Designing a minibinder for a surface-adhesin protein E-like domain

The target is a surface-adhesin protein E-like domain-containing protein from a Betaproteobacteria bacterium. The site is a surface of beta strands and neighboring loops, which a 78-residue minibinder meets with helices, loops and a strand of its own. All structures and binding changes here come from a computer model that evaluates predicted interfaces, and none is measured.

Target sequence: MKSLVMLLILSLQTAAWAEWVKVDETDKTVIYIDPERIQKNAQFPTAWQLSDYRSPTQRGVLSSQNLIEFDCKAKRRRTLAFVSHSENMGEGPAKFKNLKAGQWHPVPHDSVAEKIMEMACEQ

Starting binder sequence: EEEEDFDSEDPIDQFERFIDRLKEKYLENGISDPRLKRAIRAFIKAVDSADGEVVFYFDLESVDDDELLRKLEEFLNQ

Folding the sequences together gives this model.
């Protein structure tokens, strides 16, 4: 019985504190979106994605926050900015920032990006 | 084949590839401009040894040498 309580507590953690909602994970990365910062009132919706790494990168990064722009009609995305951190879950001061938008790329079928696009583009 | 089709556009991976492309361009002797070579070398050193926040405004997918030189010089002068 005590194990069930711990599982319920873990499932509520992201909703209560960080506003980050888990959308997927891999061996190396847990991926979150912030539903409160999805902006749908622009020509192209945007969302903040958090990538949380299980081990530091070569340059000591443990998490990155990415502002992603979607072209819902064309099913394309680009990153407008990223901010990386030496702590997990976007905590601590920024380490590397790039504030120049990247190029548009198609959103692959059955991808994490498609899941996020569906959330950002939903009416 | 079981590629992780997870987010090949993760910006930190894109940033790492950008650094690798700069190194290859420098090592392949494709740059004729000594100012650009010096700027790339200094940028990579700054990124690898930074003890504070590093902010840049690079199109990580572009290879325009003149724009790159201007952006690197701007970064190194701040």
């Amino acid at each position: 019985m005590k194990s069930l309580v711990m599982l319920l507590i873990l499932s509520l953690q992201t909703a209560a504190w960080a506003e980050w909602v888990k959308v997927d994970e891999t061996d190396k990365t847990v991926i979150y979106i912030d539903p409160e910062r999805i902006q749908k009132n622009a020509q192209f919706p945007t969302a903040w994605q958090l990538s949380d790494y299980r081990s530091p990168t070569q340059r000591g990064v443990l998490s990155s926050q990415n502002l992603i722009e979607f072209d819902c009609k064309a099913k394309r995305r680009r990153t407008l900015a990223f901010v990386s951190h030496s702590e997990n879950m976007g905590e601590g001061p920024a380490k590397f920032k790039n504030l120049k938008a990247g190029q548009w790329h198609p959103v692959p079928h059955d991808s994490v990006a498609e899941k996020i696009m569906e959330m950002a583009c939903e009416q | 084949e079981e590629e992780e089709d997870f987010d090949s556009e993760d910006p930190i991976d894109q940033f790492e590839r950008f650094i690798d492309r700069l190194k290859e361009k420098y090592l392949e002797n494709g740059i004729s401009d000594p100012r650009l070579k010096r700027a790339i070398r200094a940028f990579i050193k700054a990124v690898d040894s930074a003890d504070g926040e590093v902010v840049f405004y690079f199109d990580l997918e572009s290879v325009d040498d003149d724009e790159l030189l201007r952006k690197l010089e701007e970064f190194l002068n701040q």

Every mutation is made in the binder. Each design is built on and compared with the working design, meaning the best so far.

Design 1. What do Asp5Glu and Asp33Asn do? Asp5, in the first helix, only grazes target Pro108, and loop residue Asp33 has no lasting contact. Prediction: The design ranks about the same and is set aside. Neither new side chain settles against the target, as might be expected of conservative changes outside the core of the interface.

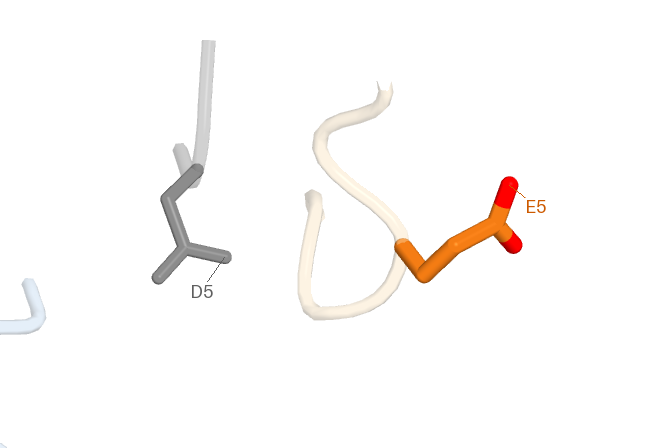
Asp5Glu, with the old side chain gray and the new one orange; target residues, blue in these close-ups, are too distant to appear. Each close-up shows one of several predicted models, with close polar atoms joined by dashes; a bond that most other predictions lack is treated as absent in the text.

Design 2. How do Pro11Glu, Val47Glu and Glu53Lys fare? Pro11, in the second helix, rests on target Asn66, Thr79 and Phe82. Val47, in the third, meets target Phe96, and loop residue Glu53 forms a salt bridge with target Lys97. Prediction: Computed binding goes down sharply, and no reliable pose emerges. Two nonpolar contacts receive charges while a lysine is set against a lysine, so any of the three could be responsible.

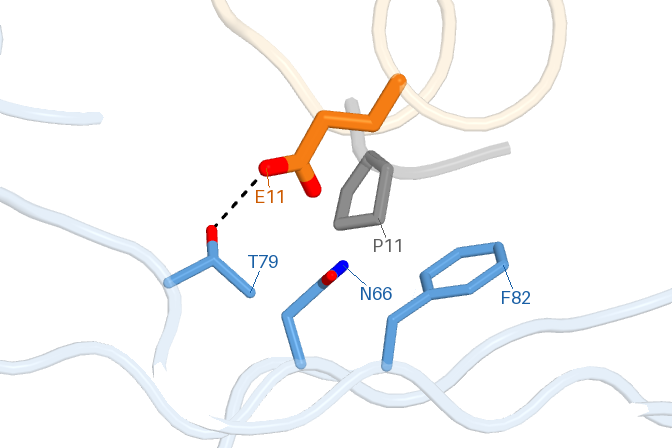
Pro11Glu with target Asn66, Thr79 and Phe82.

Design 3. What happens with Glu4Trp and Asp59Glu? Glu4, in the first helix, makes no stable contact, while loop residue Asp59 brushes target Lys100 and Gln103. Prediction: Predicted binding is essentially unchanged, and the working design stays. Trp4 just reaches target Pro108, and Glu59 skims the target loop from Lys100 to Gln103. Both contacts seem too glancing to matter.

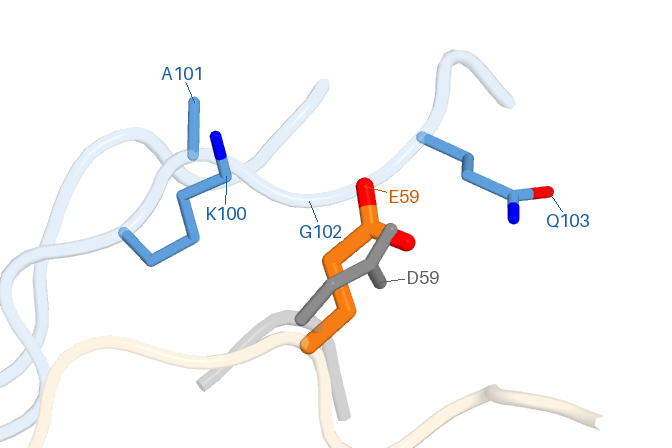
Asp59Glu with target Lys100, Ala101, Gly102 and Gln103.

Design 4. What comes of Asp48Phe, Phe58Asn and Glu61His? Asp48, in the third helix, pairs with target Arg59. In the loop after the binder's strand, Phe58 hydrogen-bonds through its backbone to target Asn98, and Glu61 bonds to target Gln103 and His105. Prediction: This design is predicted to bind far worse, and the model cannot place it with confidence. Removing acidic partners on two sides of the site is a plausible cause, though Asn58 may also contribute.

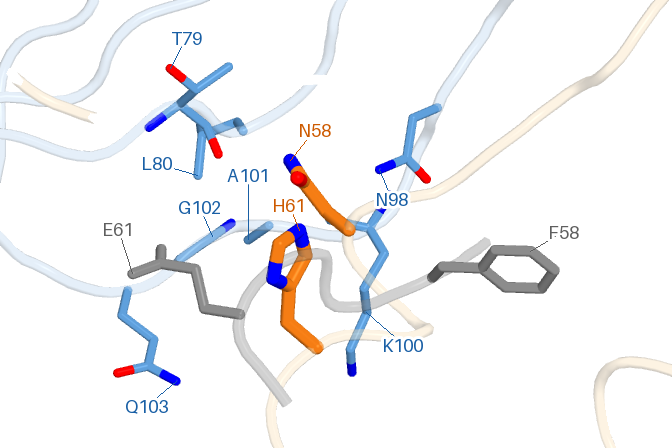
Glu61His and Phe58Asn, overlaid on the earlier pose, with target residues including Asn98, Lys100 and Gln103.

Design 5. What is the effect of Phe6Tyr and Tyr57Ile? Phe6, in the first helix, lies against target Ile31, and Tyr57, just past the strand, against target Leu99. Prediction: The pair is computed to be unfavorable and is dropped. Tyr6 has no stable contact, whereas Ile57 still meets target Leu99 and adds Lys100. The lost packing at position 6 may explain the result, but removing the ring at 57 could also be costly.

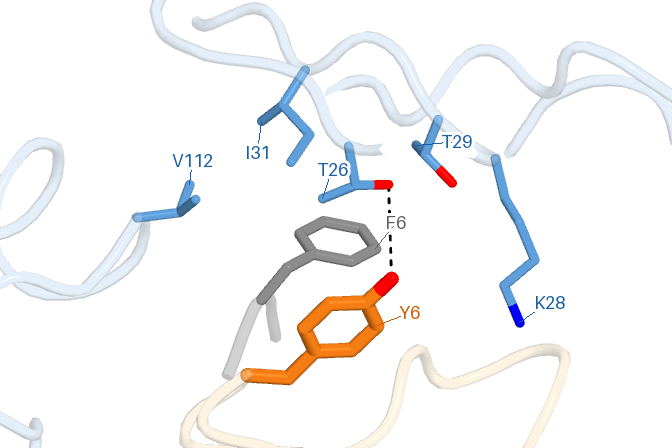
Phe6Tyr with target Thr26, Lys28, Thr29, Ile31 and Val112.

Design 6. What about Ile12His and Asp13Leu, neighbors in the second helix? Ile12 touches target Tyr53 and Val61, while Asp13 has no regular partner. Prediction: Predicted binding is improved, and this becomes the working design. His12 keeps the old contacts, reaches target Phe82, Ser84 and Phe96, and hydrogen-bonds to Ser84. Leu13 settles on target Tyr53, and binder Asp7 gains hydrogen bonds to target Thr26 and Thr29. A ring and a leucine probably cover this aromatic-rich surface more fully, although their shares cannot be separated.

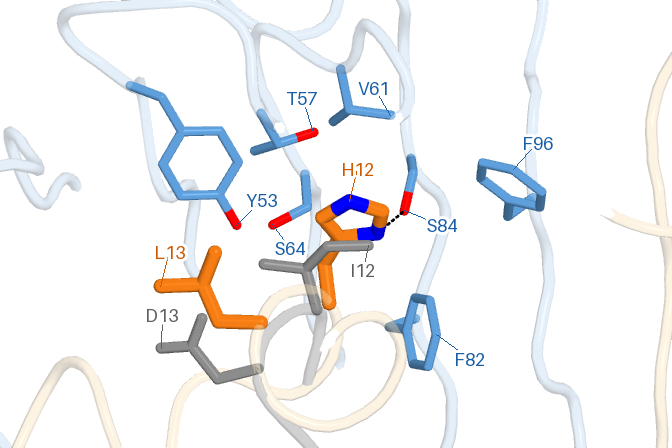
Ile12His and Asp13Leu with target residues including Tyr53, Val61, Phe82, Ser84 and Phe96.

Design 7. How does the binder respond to Asp59Trp and Glu61Asn? In the working design, Asp59 hydrogen-bonds to target Gln103, and Glu61 rests on that residue while bonding to target His105. Prediction: It ranks worse, so neither mutation is kept. Both new residues lose steady contact, and the salt bridge from binder Asp48 to target Arg59 also disappears. The acidic side chains likely help fasten this loop to the target.

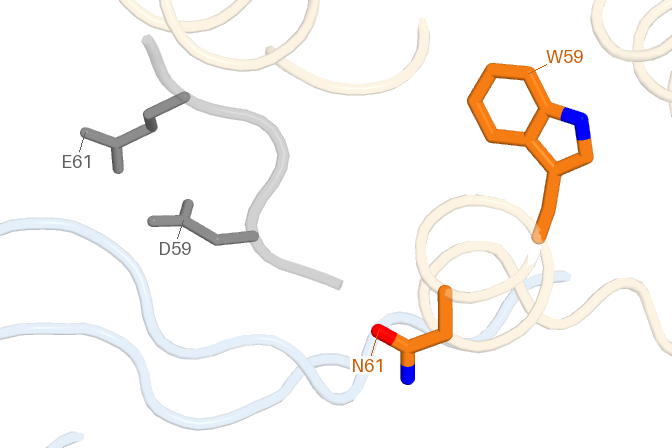
Asp59Trp and Glu61Asn, with no target residue near enough to draw.

Design 8. What follows from His12Phe and Lys23Val? His12 sits among the target's aromatic residues and bonds to its Ser84. Lys23, further along the helix, lies near the like charge of target Arg59. Prediction: Computed binding stays about level, and the working design is retained. Phe12 covers much the same patch, trading target Tyr53 for Thr57 and giving up the hydrogen bond, while Val23 makes no lasting contact. Filling the space at 12 may matter more than that bond, unless relief of charge repulsion at 23 masks a loss.

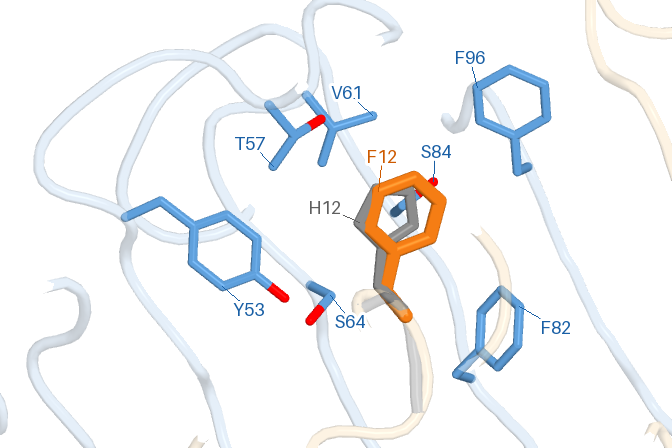
His12Phe with target residues including Tyr53, Thr57, Val61, Ser84 and Phe96.

Design 9. Where do Gly52Lys and Phe58Ile lead? Gly52, in the loop before the strand, grazes target Lys95, and Phe58 makes its backbone bond to target Asn98. Prediction: The design is predicted to bind better and takes over as the working design. The new residues simply repeat the old contacts, which leaves the gain largely unexplained. Elsewhere, binder His12 picks up a hydrogen bond to target Thr57 and binder Tyr57 reaches target Lys100, while some other contacts lapse.

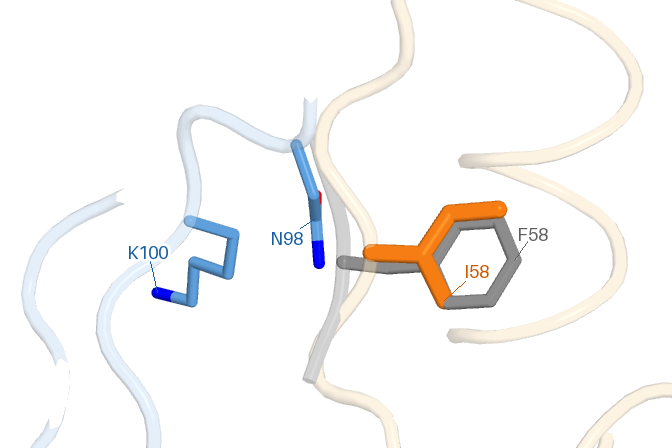
Phe58Ile with target Asn98 and Lys100.

Design 10. What do Glu3Leu, Leu13Lys and Glu16Asp bring? Glu3, in the first helix, touches target Thr26 near the like-charged Asp27. Leu13 covers target Tyr53. Glu16, in the second helix, hydrogen-bonds along the target loop from Thr57 to Arg59 and forms a salt bridge with that arginine. Prediction: Predicted binding is greatly reduced, with no dependable pose. Aspartate may be too short to maintain the network at 16, and lysine may be a poor cover for the tyrosine, but neither is tested alone.

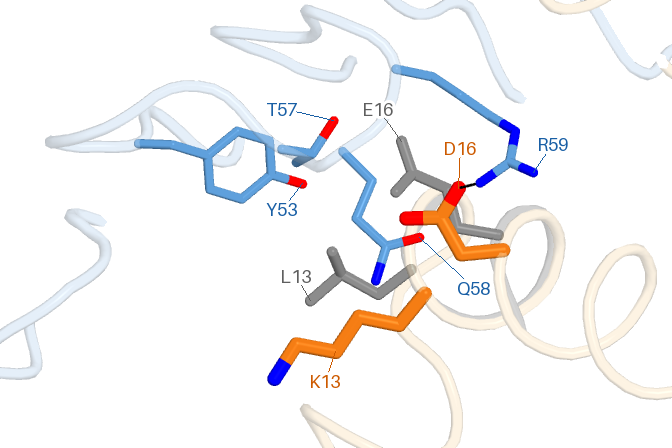
Glu16Asp and Leu13Lys with target Tyr53, Thr57, Gln58 and Arg59.

Design 11. How do Val47Ala, Ser49Asp and Ala50Pro play out around the end of the third helix? Val47 leans on target Phe96, and the other two have no stable contact. Prediction: Computed binding goes up, and all three mutations enter the working design. Ala47 still meets target Phe96, the backbones of Ala47 and Asp49 now hydrogen-bond to target Lys95, and Pro50 lightly touches it. A smaller side chain and a stiffer loop may together present the backbone more favorably to that lysine.

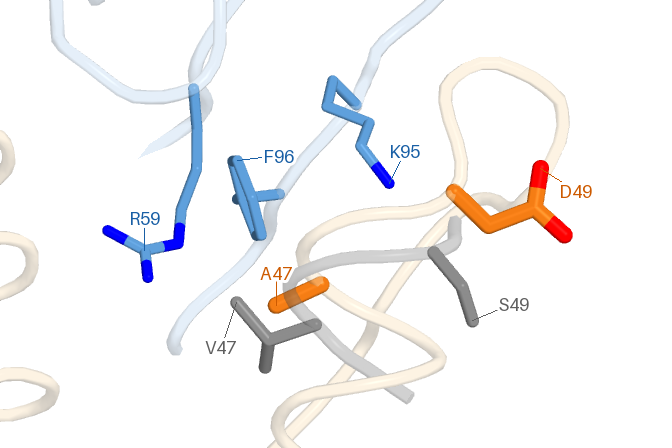
Val47Ala and Ser49Asp with target Arg59, Lys95 and Phe96.

Design 12. What results from Ile58Asp and Glu61Ser? Ile58 holds the backbone bond to target Asn98, and Glu61 both packs against and bonds to target Gln103 and His105. Prediction: The combination ranks worse and is discarded. Asp58 preserves the backbone bond, but Ser61 loses hold of the target. Serine probably lacks glutamate's reach and charge, although a polar residue at 58 may carry its own cost.

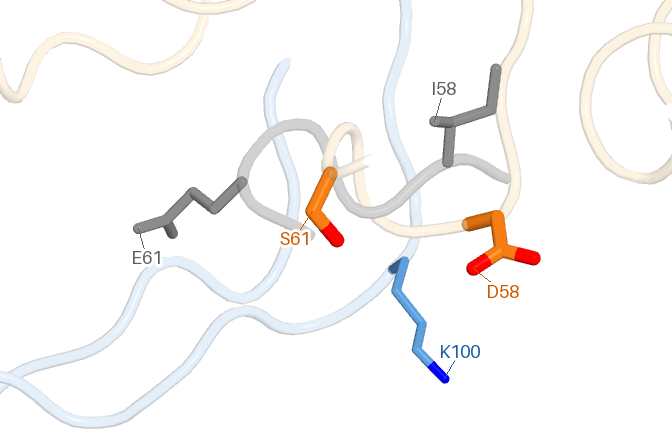
Glu61Ser and Ile58Asp with target Lys100.

Design 13. What happens with Leu13Ser and Val54Asp? Leu13 lies on target Tyr53. Val54, in the binder's strand, pairs backbone to backbone with target Lys95 and Lys97 while its side chain meets Phe96. Prediction: These mutations are computed to be strongly unfavorable. The pose shifts and Ser13 loses contact. Asp54 now pairs with target Ala94 and Lys95, leaving binder Val55 to take over Phe96 and the bond to Lys97. The strand appears to slip out of register, perhaps to keep a charge off the aromatic ring.

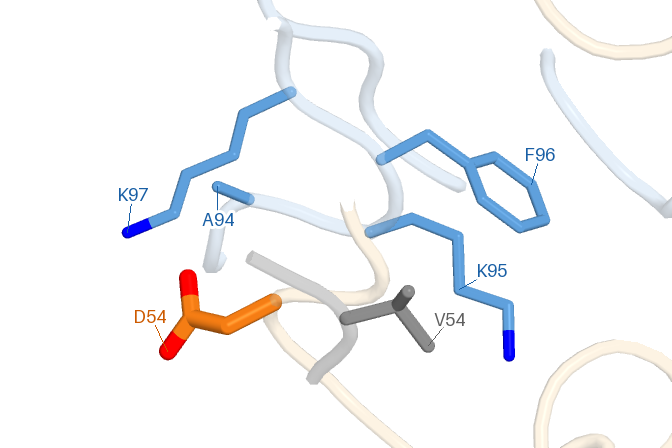
Val54Asp with target Ala94, Lys95, Phe96 and Lys97.

Design 14. How do Ala47Gln, Phe56Tyr and Tyr57Leu compare? Ala47 contacts target Lys95 and Phe96. Phe56, in the strand, packs along target Phe96 to Asn98 and makes backbone bonds to Lys97 and Leu99, while Tyr57 rests on that leucine. Prediction: The design ranks far worse. In a shifted pose, Gln47 scarcely reaches target Phe96, Tyr56 touches target Phe82 and Asn98 without the backbone pairing, and Leu57 has no steady partner. Extra bulk and polarity at 47 or 56 may pry the strands apart.

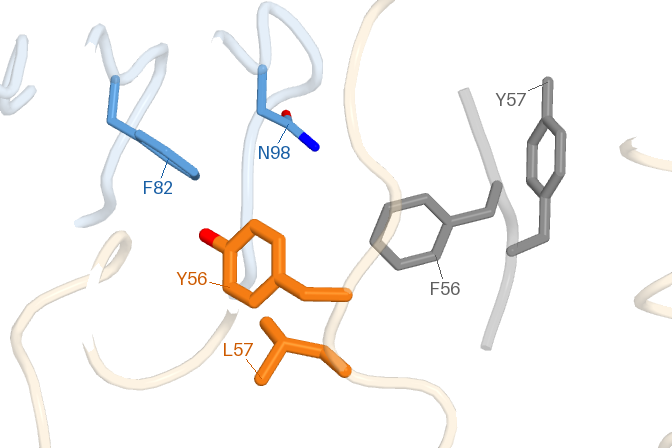
Phe56Tyr and Tyr57Leu with target Phe82 and Asn98.

Design 15. What do Phe6Glu and Glu9Phe do in the first helix? Phe6 sits against target Ile31, Gln49 and Val112, and Glu9 forms a salt bridge with target Arg77. Prediction: Predicted binding is about the same, so the working design stands. Glu6 still touches target Ile31 and Val112 and hydrogen-bonds to Gln49, while Phe9 lies on target Arg77 and His105. Each appears to exchange one workable interaction for another.

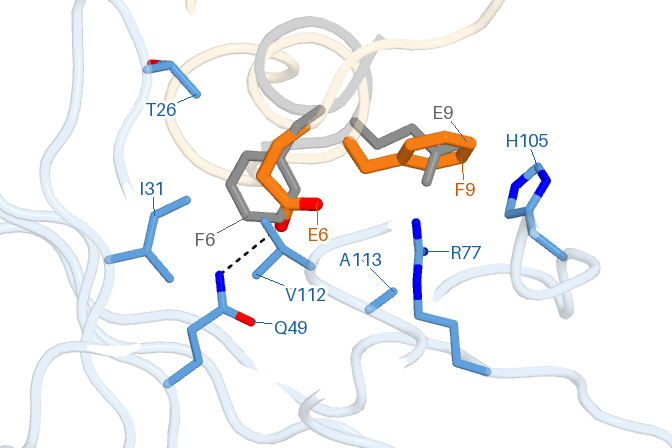
Phe6Glu and Glu9Phe with target residues including Ile31, Gln49, Arg77, His105 and Val112.

Design 16. What if Glu9Phe comes with Val63Asp? Glu9 pairs with target Arg77, and loop residue Val63 has no lasting contact. Prediction: The design ranks about level and is not adopted. Phe9 again rests on target Arg77, Asp63 finds no partner, and binder Asp7 loses its contacts with target Thr26 and Lys28. An aromatic ring against arginine seems a fair substitute for the salt bridge.

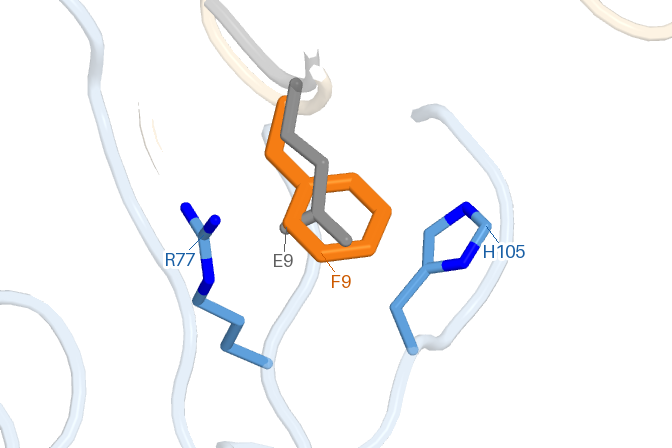
Glu9Phe with target Arg77 and His105.

The best overall is design 11, which carries Ile12His, Asp13Leu, Val47Ala, Ser49Asp, Ala50Pro, Gly52Lys and Phe58Ile. It is predicted to bind far better than the starting binder, and its interface is modelled with confidence.

Final binder sequence: EEEEDFDSEDPHLQFERFIDRLKEKYLENGISDPRLKRAIRAFIKAADDPDKEVVFYIDLESVDDDELLRKLEEFLNQ

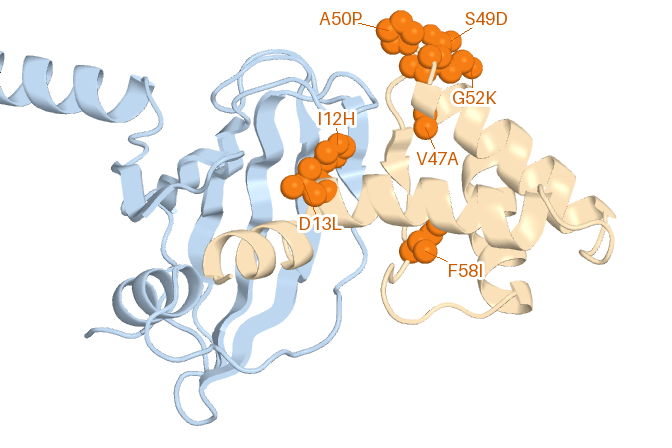
The final complex, with the target pale blue, the binder pale orange and side chains that differ from the start as orange spheres.

What does this target want from a binder? Since every design combines mutations, preferences at single positions are inferences. The predictions favor a strand paired with target Lys95 to Leu99, with nonpolar Val54 and Phe56 against target Phe96 and Tyr57 on target Leu99. Beside it, they favor a small residue at binder position 47, a loop that offers its backbone to target Lys95, and a nonpolar residue at 58.

In the binder's second helix, they favor Pro11 and Phe15 on target Phe82, a ring at 12 and leucine at 13 over target Tyr53. Acidic residues suit the rim: binder Glu16 and Asp48 for target Arg59, Glu53 for target Lys97, and Asp59 and Glu61 for the target's Gln103 and His105 region. Binder positions 6 and 9 allow some choice, although the design with tyrosine at 6 ranks worse.

The predictions argue against placing charges on the nonpolar contacts at binder positions 11, 13, 47 and 54, shortening or removing the rim's acidic side chains, and disturbing the strand pairing.